# Tuning a minibinder against a Bacillota transcriptional repressor

The target was a transcriptional repressor from unclassified Bacillota.

Target sequence: MTKFRNTKQKAAVLAAVRRAHHHPDARWVYEEVRREIPGISLGTVYRALASLTAEGLIREYPQAEGPALYDANLDDHSHLRCRRCGRIVDVPTVELPPESLEAIRRVGGFARVDQVFLEFGGICDRCAQGETKPDGAADTAPAGHNIN

Starting binder: SEKELKMVLIEIALDAAEKLEDFIKEQGMRDVDFSVRVKDSDGKEFYVYFDFSPDSLKKEYEELKKEAQ

Modelled complex:
């Protein structure tokens, strides 16, 4: 609780998460913030991220593999993830009218719907271009990189 | 029911597909799919996945609608 009152460090962490065009992990946030606050420790960044998450100012996304990811864009966006490289970008918010949220709650049997996340997957241009192979006699051997 | 929930979620997906087509192209993405995760205050979740194809989404919606009659 005491560290929640260090508003300069916490504000810098929040601003770094907000500037990210992807969902950063704590290390990325640390490297970004230390450009402005050189003496900040990684431990302080973790505590600031935990404080911001608890206050609802950012969201934490645990991963099955790898570090937790963070996002300052609350409740009004979806994700677009490349299935090959794992890059995640935010997509514009899809409007959810209140009647849609109530319908989801009722027909889904939820007590209270707090969040609806909309996510996209795809193949990014970088991965699609990097998968272009020389003439291969084996359409089937290179694992089906046959996407139009 | 699960069918009714899918119908509501498909409506959202269709609206998203129409609004996001240009943005997705600008991001350089292809072979796009669409998933929805619903989370309640108790941590209960529901997850569904759809091909992000207006034709596929419309077809699935109409089939569920006939079954709900």
């Amino acid at each position: 609780m005491t560290k929640f009152r260090n508003t300069k460090q916490k504000a810098a962490v929040l601003a770094a998460v907000r500037r990210a065009h992807h969902h950063p992990d704590a290390r990325w946030v640390y490297e970004e913030v230390r450009r402005e606050i050189p003496g900040i420790s990684l431990g302080t960044v973790y505590r600031a991220l935990a404080s911001l998450t608890a206050e609802g100012l950012i969201r934490e996304y645990p991963q099955a593999e790898g570090p937790a990811l963070y996002d300052a864009n609350l409740d009004d966006h979806s994700h677009l993830r490349c299935r090959r490289c794992g890059r995640i970008v935010d997509v514009p918010t899809v409007e959810l009218p209140p009647e849609s949220l109530e319908a989801i709650r009722r027909v889904g049997g939820f007590a209270r719907v707090d969040q609806v996340f909309l996510e996209f997957g795809g193949i990014c241009d970088r991965c699609a271009q990097g998968e272009t192979k020389p003439d291969g006699a084996a359409d089937t051997a290179p694992a089906g990189h046959n996407i139009n | 029911s699960e069918k009714e929930l899918k119908m509501v979620l498909i409506e959202i997906a269709l609206d998203a597909a129409e609004k996001l087509e240009d943005f997705i192209k600008e991001q350089g993405m292809r072979d796009v799919d669409f998933s929805v995760r619903v989370k309640d205050s108790d941590g209960k979740e529901f997850y569904v996945y759809f091909d992000f194809s207006p034709d596929s989404l419309k077809k699935e919606y109409e089939e569920l609608k006939k079954e709900a009659q």

All structures and binding effects described here were computed, and none was tested in the lab.

## The loop and the pairing strand

The first design carried M29F/D33L. Binder loop residue M29 had rested against target L80, C82, I123 and C124, while D33, on the first strand, salt-bridged target R83 and hydrogen-bonded to G121. The pair was predicted to strengthen binding and became the reference, the design on which further mutations were made. F29 added target V89 and G122, suggesting that the ring filled this largely nonpolar site better. L33 traded the salt bridge for packing against R83 and kept the backbone pairing.

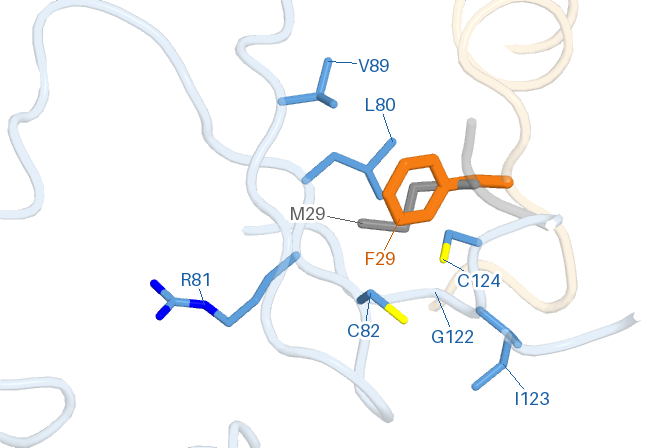
M29F beside target L80, C82, V89 and G122 to C124, with the old side chain gray, the new one orange and the target blue. Here and below, any dashes link polar atoms that lie close in one sampled model; a bond that most other predictions lack is treated as absent in the text.

## The helix face and nearby strands

Next came D15Y/F23W/S35T. On the binder helix, D15 had no stable partner and F23 touched target P92; strand residue S35 paired with the backbone of target E119. This design was inferior by the score. Y15 reached target V94 through P97, W23 spread over L80 and V89 through P92, and T35 added packing on E119. The broader contact did not pay off, perhaps because other helix contacts shifted.

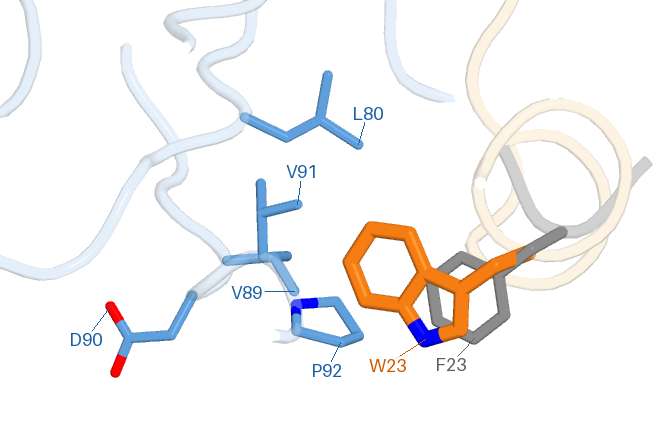
F23W with target L80 and V89 to P92, the old binder overlaid on the new pose.

I12V/D15Y/S35T repeated two of those mutations and shortened helix residue I12, which had contacted target L96, S100 and I104. Binding was predicted to weaken. Y15 found the same patch, but V12 retained only L96, and the start of the binder lost contacts with target V107, a possible cause.

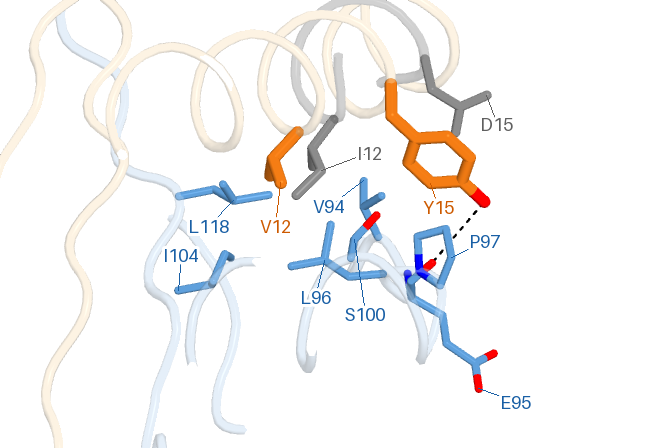
I12V and D15Y near target V94, L96, P97, S100 and I104.

F23W/F46Y changed the ring beside target P92 along with second-strand residue F46, which had only grazed target F110 and N146. The score rated it inferior to the reference. W23 spread out again and Y46 settled on F110, but binder I24 lost target L80 and binder Q27 lost target V89. The larger ring may have displaced its neighbors.

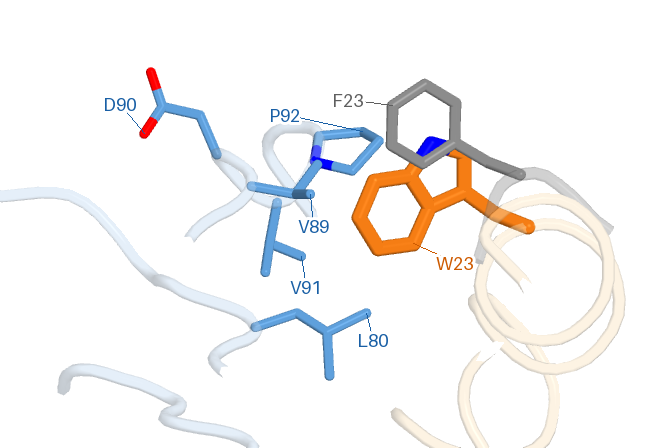
F23W alongside target L80, V89, D90, V91 and P92.

In L20F/R30N/R37M/S41R, binder L20 had packed against target V91 and P92, while R30, R37 and S41 made backbone bonds to target I123, F117 and R112, respectively. The combination was predicted to weaken binding greatly. The binder could not be placed reliably, so no contact-based explanation was possible.

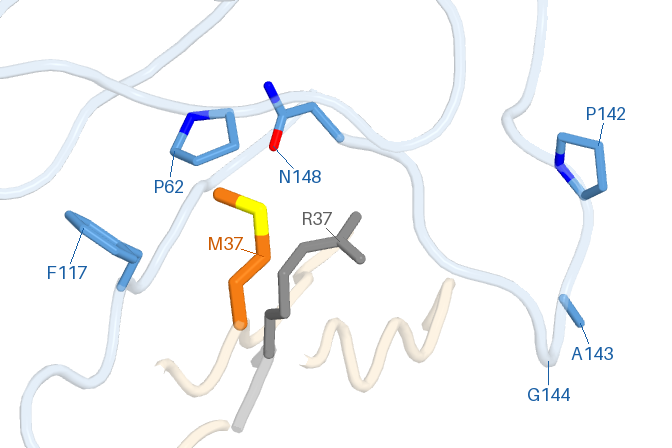
R37M drawn with target P62, F117, P142 to G144 and N148.

L5M/F34L/V36I exchanged one nonpolar side chain for another at each site. Helix residue L5 had touched target I104, V107, G108 and F110; on the strand, F34 met target L118 and F120, and V36 met L118. Superior by the score, this became the reference. The new residues kept those partners except F110, while binder V8 gained target I104 and binder L20 gained target V94 and F120. A smaller residue at 34 may have let the helix settle closer, though its effect was not isolated.

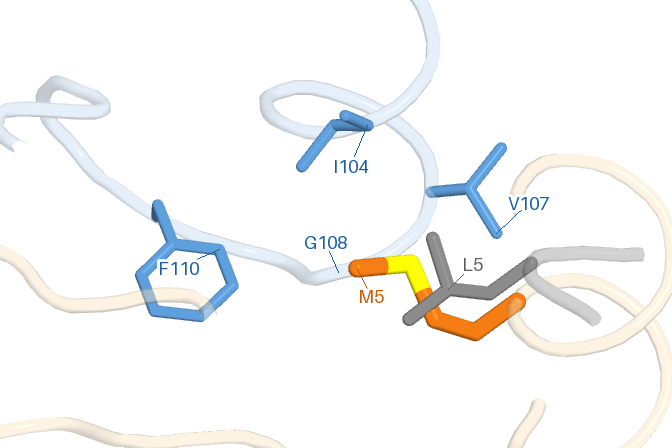
L5M among target I104, V107, G108 and F110.

I12V/D15Y/A16I/F23W lay entirely on the helix. Binder I12 had contacted target L96, S100 and I104; D15 grazed target V94, A16 rested on it, and F23 now met target V89, V91 and P92. The set was predicted to strengthen binding and was carried forward as the reference. I16 reached target L96, L118 and F120, V12 held L96 and I104, Y15 covered V94, L96 and P97, and W23 kept the old ring's partners. Three of these mutations had appeared in losing designs. Filling space with I16 may have made the difference, but the surrounding residues had also changed.

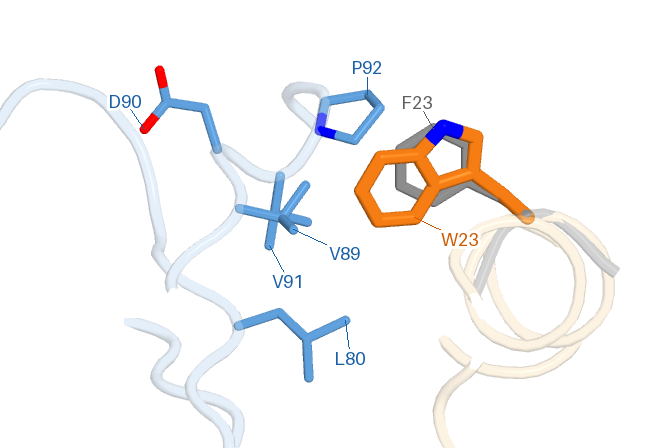
F23W near target L80 and V89 to P92, with the old binder superposed on the new pose.

## The polar edge and flanking contacts

L33E/S35T/D42N altered binder L33, which had leaned on target R83, S35, which paired with target E119, and loop residue D42, which had no lasting contact. It was far inferior by the score. E33 formed a salt bridge with R83, the backbone pairing survived, and N42 remained unengaged. Binder M5 lost target G108, but these changes hardly explained so large a drop.

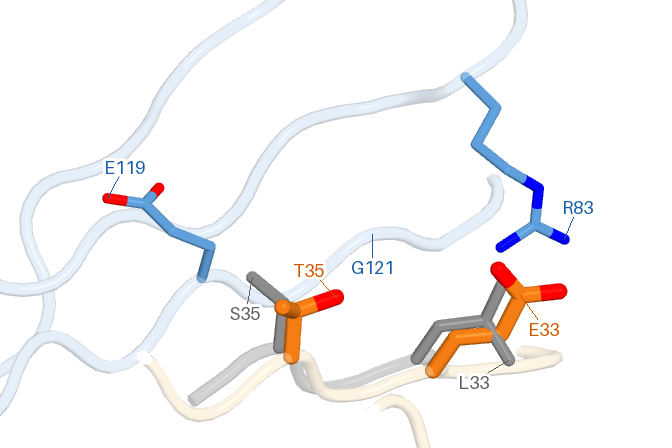
L33E and S35T opposite target R83, E119 and G121.

Y15M/K19H/R30W/F46A followed. Binder Y15 had covered target V94, L96 and P97, K19 touched V94, and F46 skimmed target F110. Binder R30 bonded to target I123, salt-bridged D125 and touched A128. Predicted binding weakened. H19 and A46 changed little, but M15 lost V94, and W30 lost A128 and replaced the salt bridge with a hydrogen bond. Reduced coverage and the missing charge pair were both plausible costs.

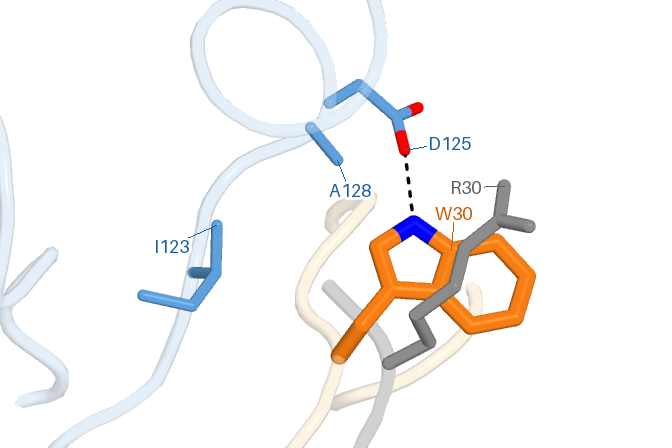
R30W with target I123, D125 and A128.

S1G/L33E/S35T revisited the strand positions facing target R83 and E119 and changed binder S1, which had just brushed target V107. The result was inferior by the score. G1 stayed marginal, T35 kept its backbone bond, and E33 both packed against and salt-bridged R83, so the contacts offered no clear cause. Every design containing S35T lost, although it was never tested alone.

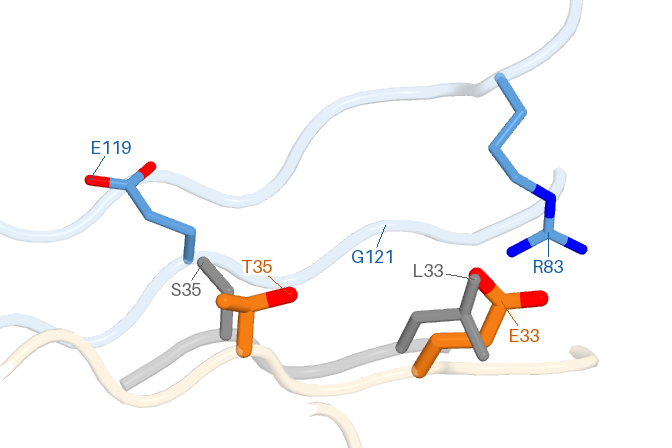
L33E and S35T beside target R83, E119 and G121.

Y15V/L33F/S41Y replaced the tyrosine over target V94, L96 and P97, the leucine against target R83, and the loop serine that hydrogen-bonded to target R112 and D114. These mutations were predicted to weaken binding. F33 preserved its contacts, but V15 reached only P97 and Y41 lost both bonds. Valine was probably too short for its patch, and tyrosine perhaps too bulky for the loop.

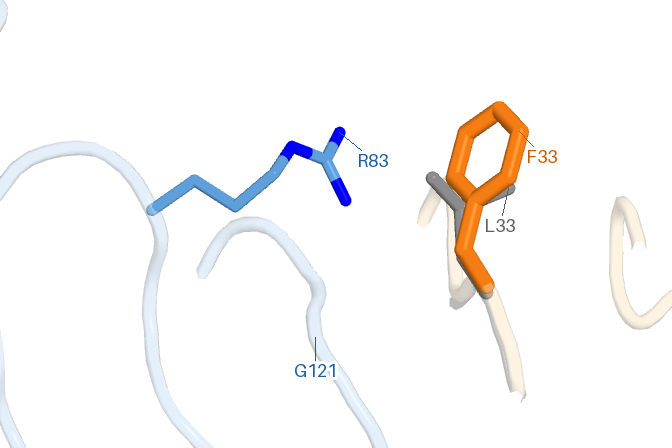
L33F next to target R83 and G121.

## The loop pocket, helix and strands

In I16F/F29R/R37I, binder I16 had contacted target L96, L118 and F120, and R37 lay along target F117. Binder F29 had occupied a pocket of target L80, C82, R87, V89, G122 and C124. By the score, the design was greatly inferior. F16 exchanged F120 for V94 and I37 kept F117, but R29 made no stable contact. Emptying the pocket was a likely cause, since a positive charge suits neither its nonpolar walls nor R87.

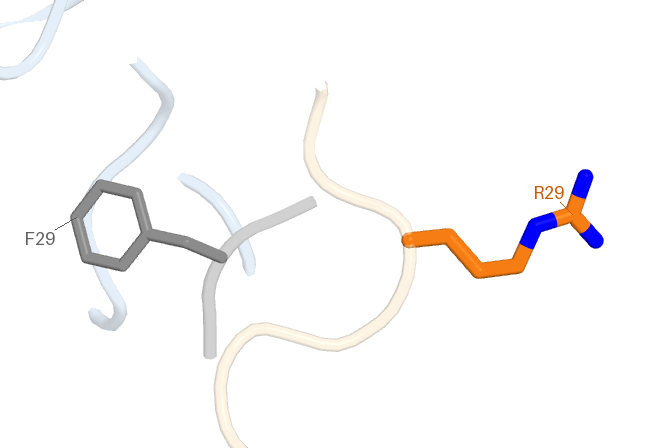
F29R with the old binder overlaid on the new pose and no target residue near enough to draw.

I16V/L33E/Y47S changed the same isoleucine, the leucine on target R83, and second-strand residue Y47, which had no regular target partner. Predicted binding was essentially unchanged, and the reference stayed. V16 kept only target F120, E33 salt-bridged R83, and S47 remained free. Thus neither glutamate at 33 nor thinner packing at 16 was necessarily costly, though opposing effects could have canceled.

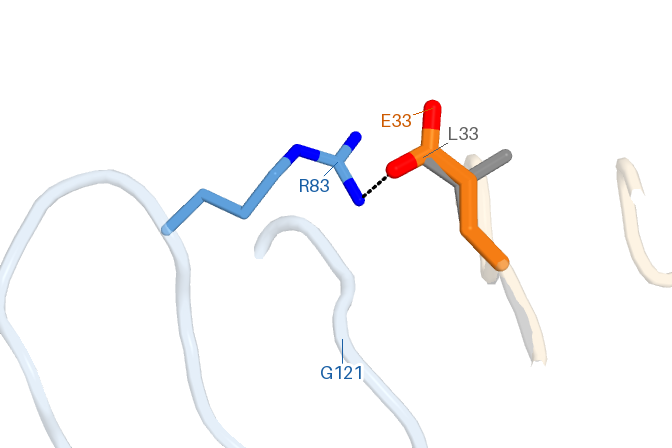
L33E facing target R83 and G121.

E4R/K19R involved two helix residues: E4 had grazed target V107, and K19 lay against target V94. The score was about level, and the mutations were not kept. Both arginines reproduced the earlier contacts, consistent with peripheral positions that tolerate long, charged side chains.

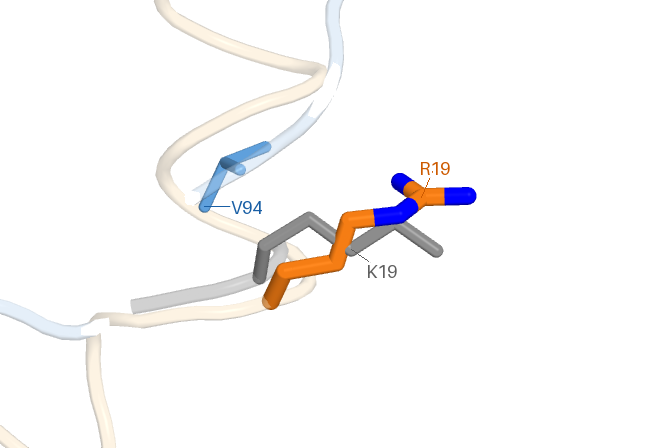
K19R beside target V94.

E4N/F29E/V32E/L33Y changed binder E4 near target V107, F29 in its pocket, loop residue V32 on target F120, and L33 on target R83. It was predicted to weaken binding sharply. N4 remained marginal and Y33 shifted toward target E119 through G121. E29 made only a backbone bond to target I123, E32 disengaged, and binder G28 and R30 lost their backbone bonds to the target. Charges at two nonpolar sites probably unseated the loop.

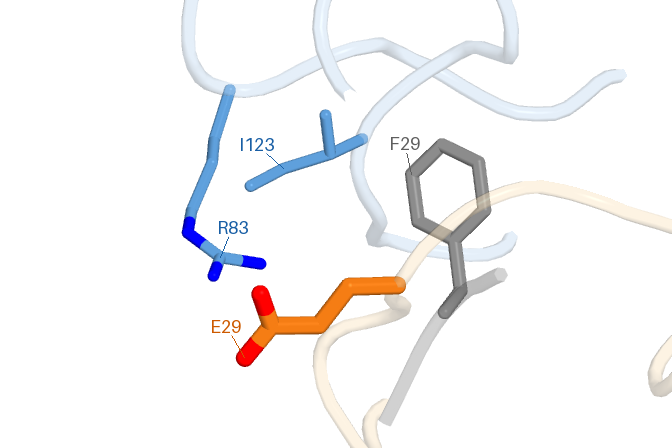
F29E with target R83 and I123, the old binder superposed on the new pose.

F29Y/L34K/I36L/K44V combined the pocket position with strand mutations. Binder L34 had touched target L118 and F120, I36 touched L118, and K44 met target G109 and F110. This design was far inferior by the score. Y29 retained only target L80, V89 and C124, K34 lost L118, L36 kept it, and V44 lost contact. Lysine on a nonpolar face and a hydroxyl in the pocket were both plausible penalties.

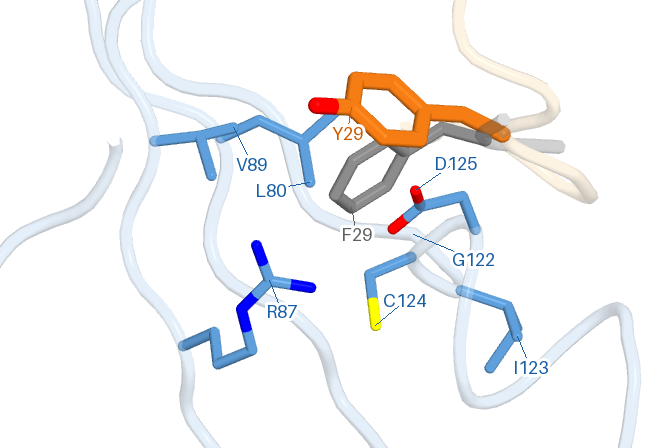
F29Y among target L80, R87, V89 and G122 to D125.

## The whole interface

The best design came from the I12V/D15Y/A16I/F23W step and also carried M29F/D33L and L5M/F34L/V36I. It was far superior to the start by the score, with a confidently modeled interface.

Final binder: SEKEMKMVLIEVALYIAEKLEDWIKEQGFRDVLLSIRVKDSDGKEFYVYFDFSPDSLKKEYEELKKEAQ

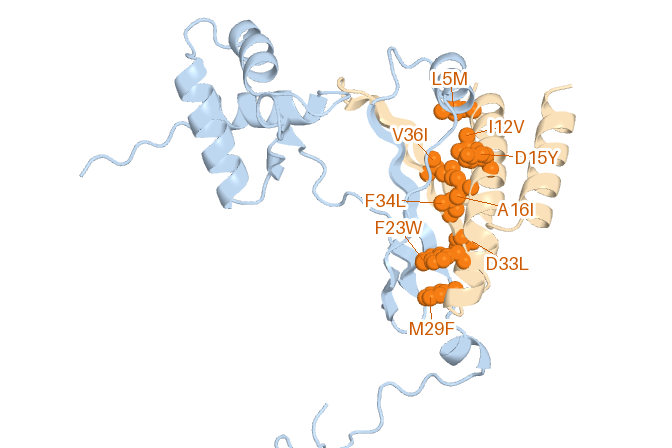
The final complex, with the target pale blue, the binder pale orange and side chains that differ from the start as orange spheres.

The predictions favored a binder strand, residues 33 to 39, paired backbone to backbone with target D114 through G121, with aliphatic side chains at 34, 36 and 38. Beside it, they favored a nonpolar helix face: binder 5, 8, 9 and 12 around target I104, tyrosine at 15 over target V94 to P97, aliphatic residues at 16, 20 and 24 toward target F120, and an aromatic at 23 by target P92. In the binder loops, the preferred residues were phenylalanine in the pocket at 29, arginine at 30 near target D125, and a small hydrogen-bonding serine at 41.

The predictions disfavored designs with charges at binder 29, 32 or 34, threonine at 35, or bulky residues at 41, and restoring a salt bridge at 33 brought no evident gain. Because mutations always came in groups, these preferences applied most securely to combinations, in which added bulk appeared to help only when its neighbors could accommodate it.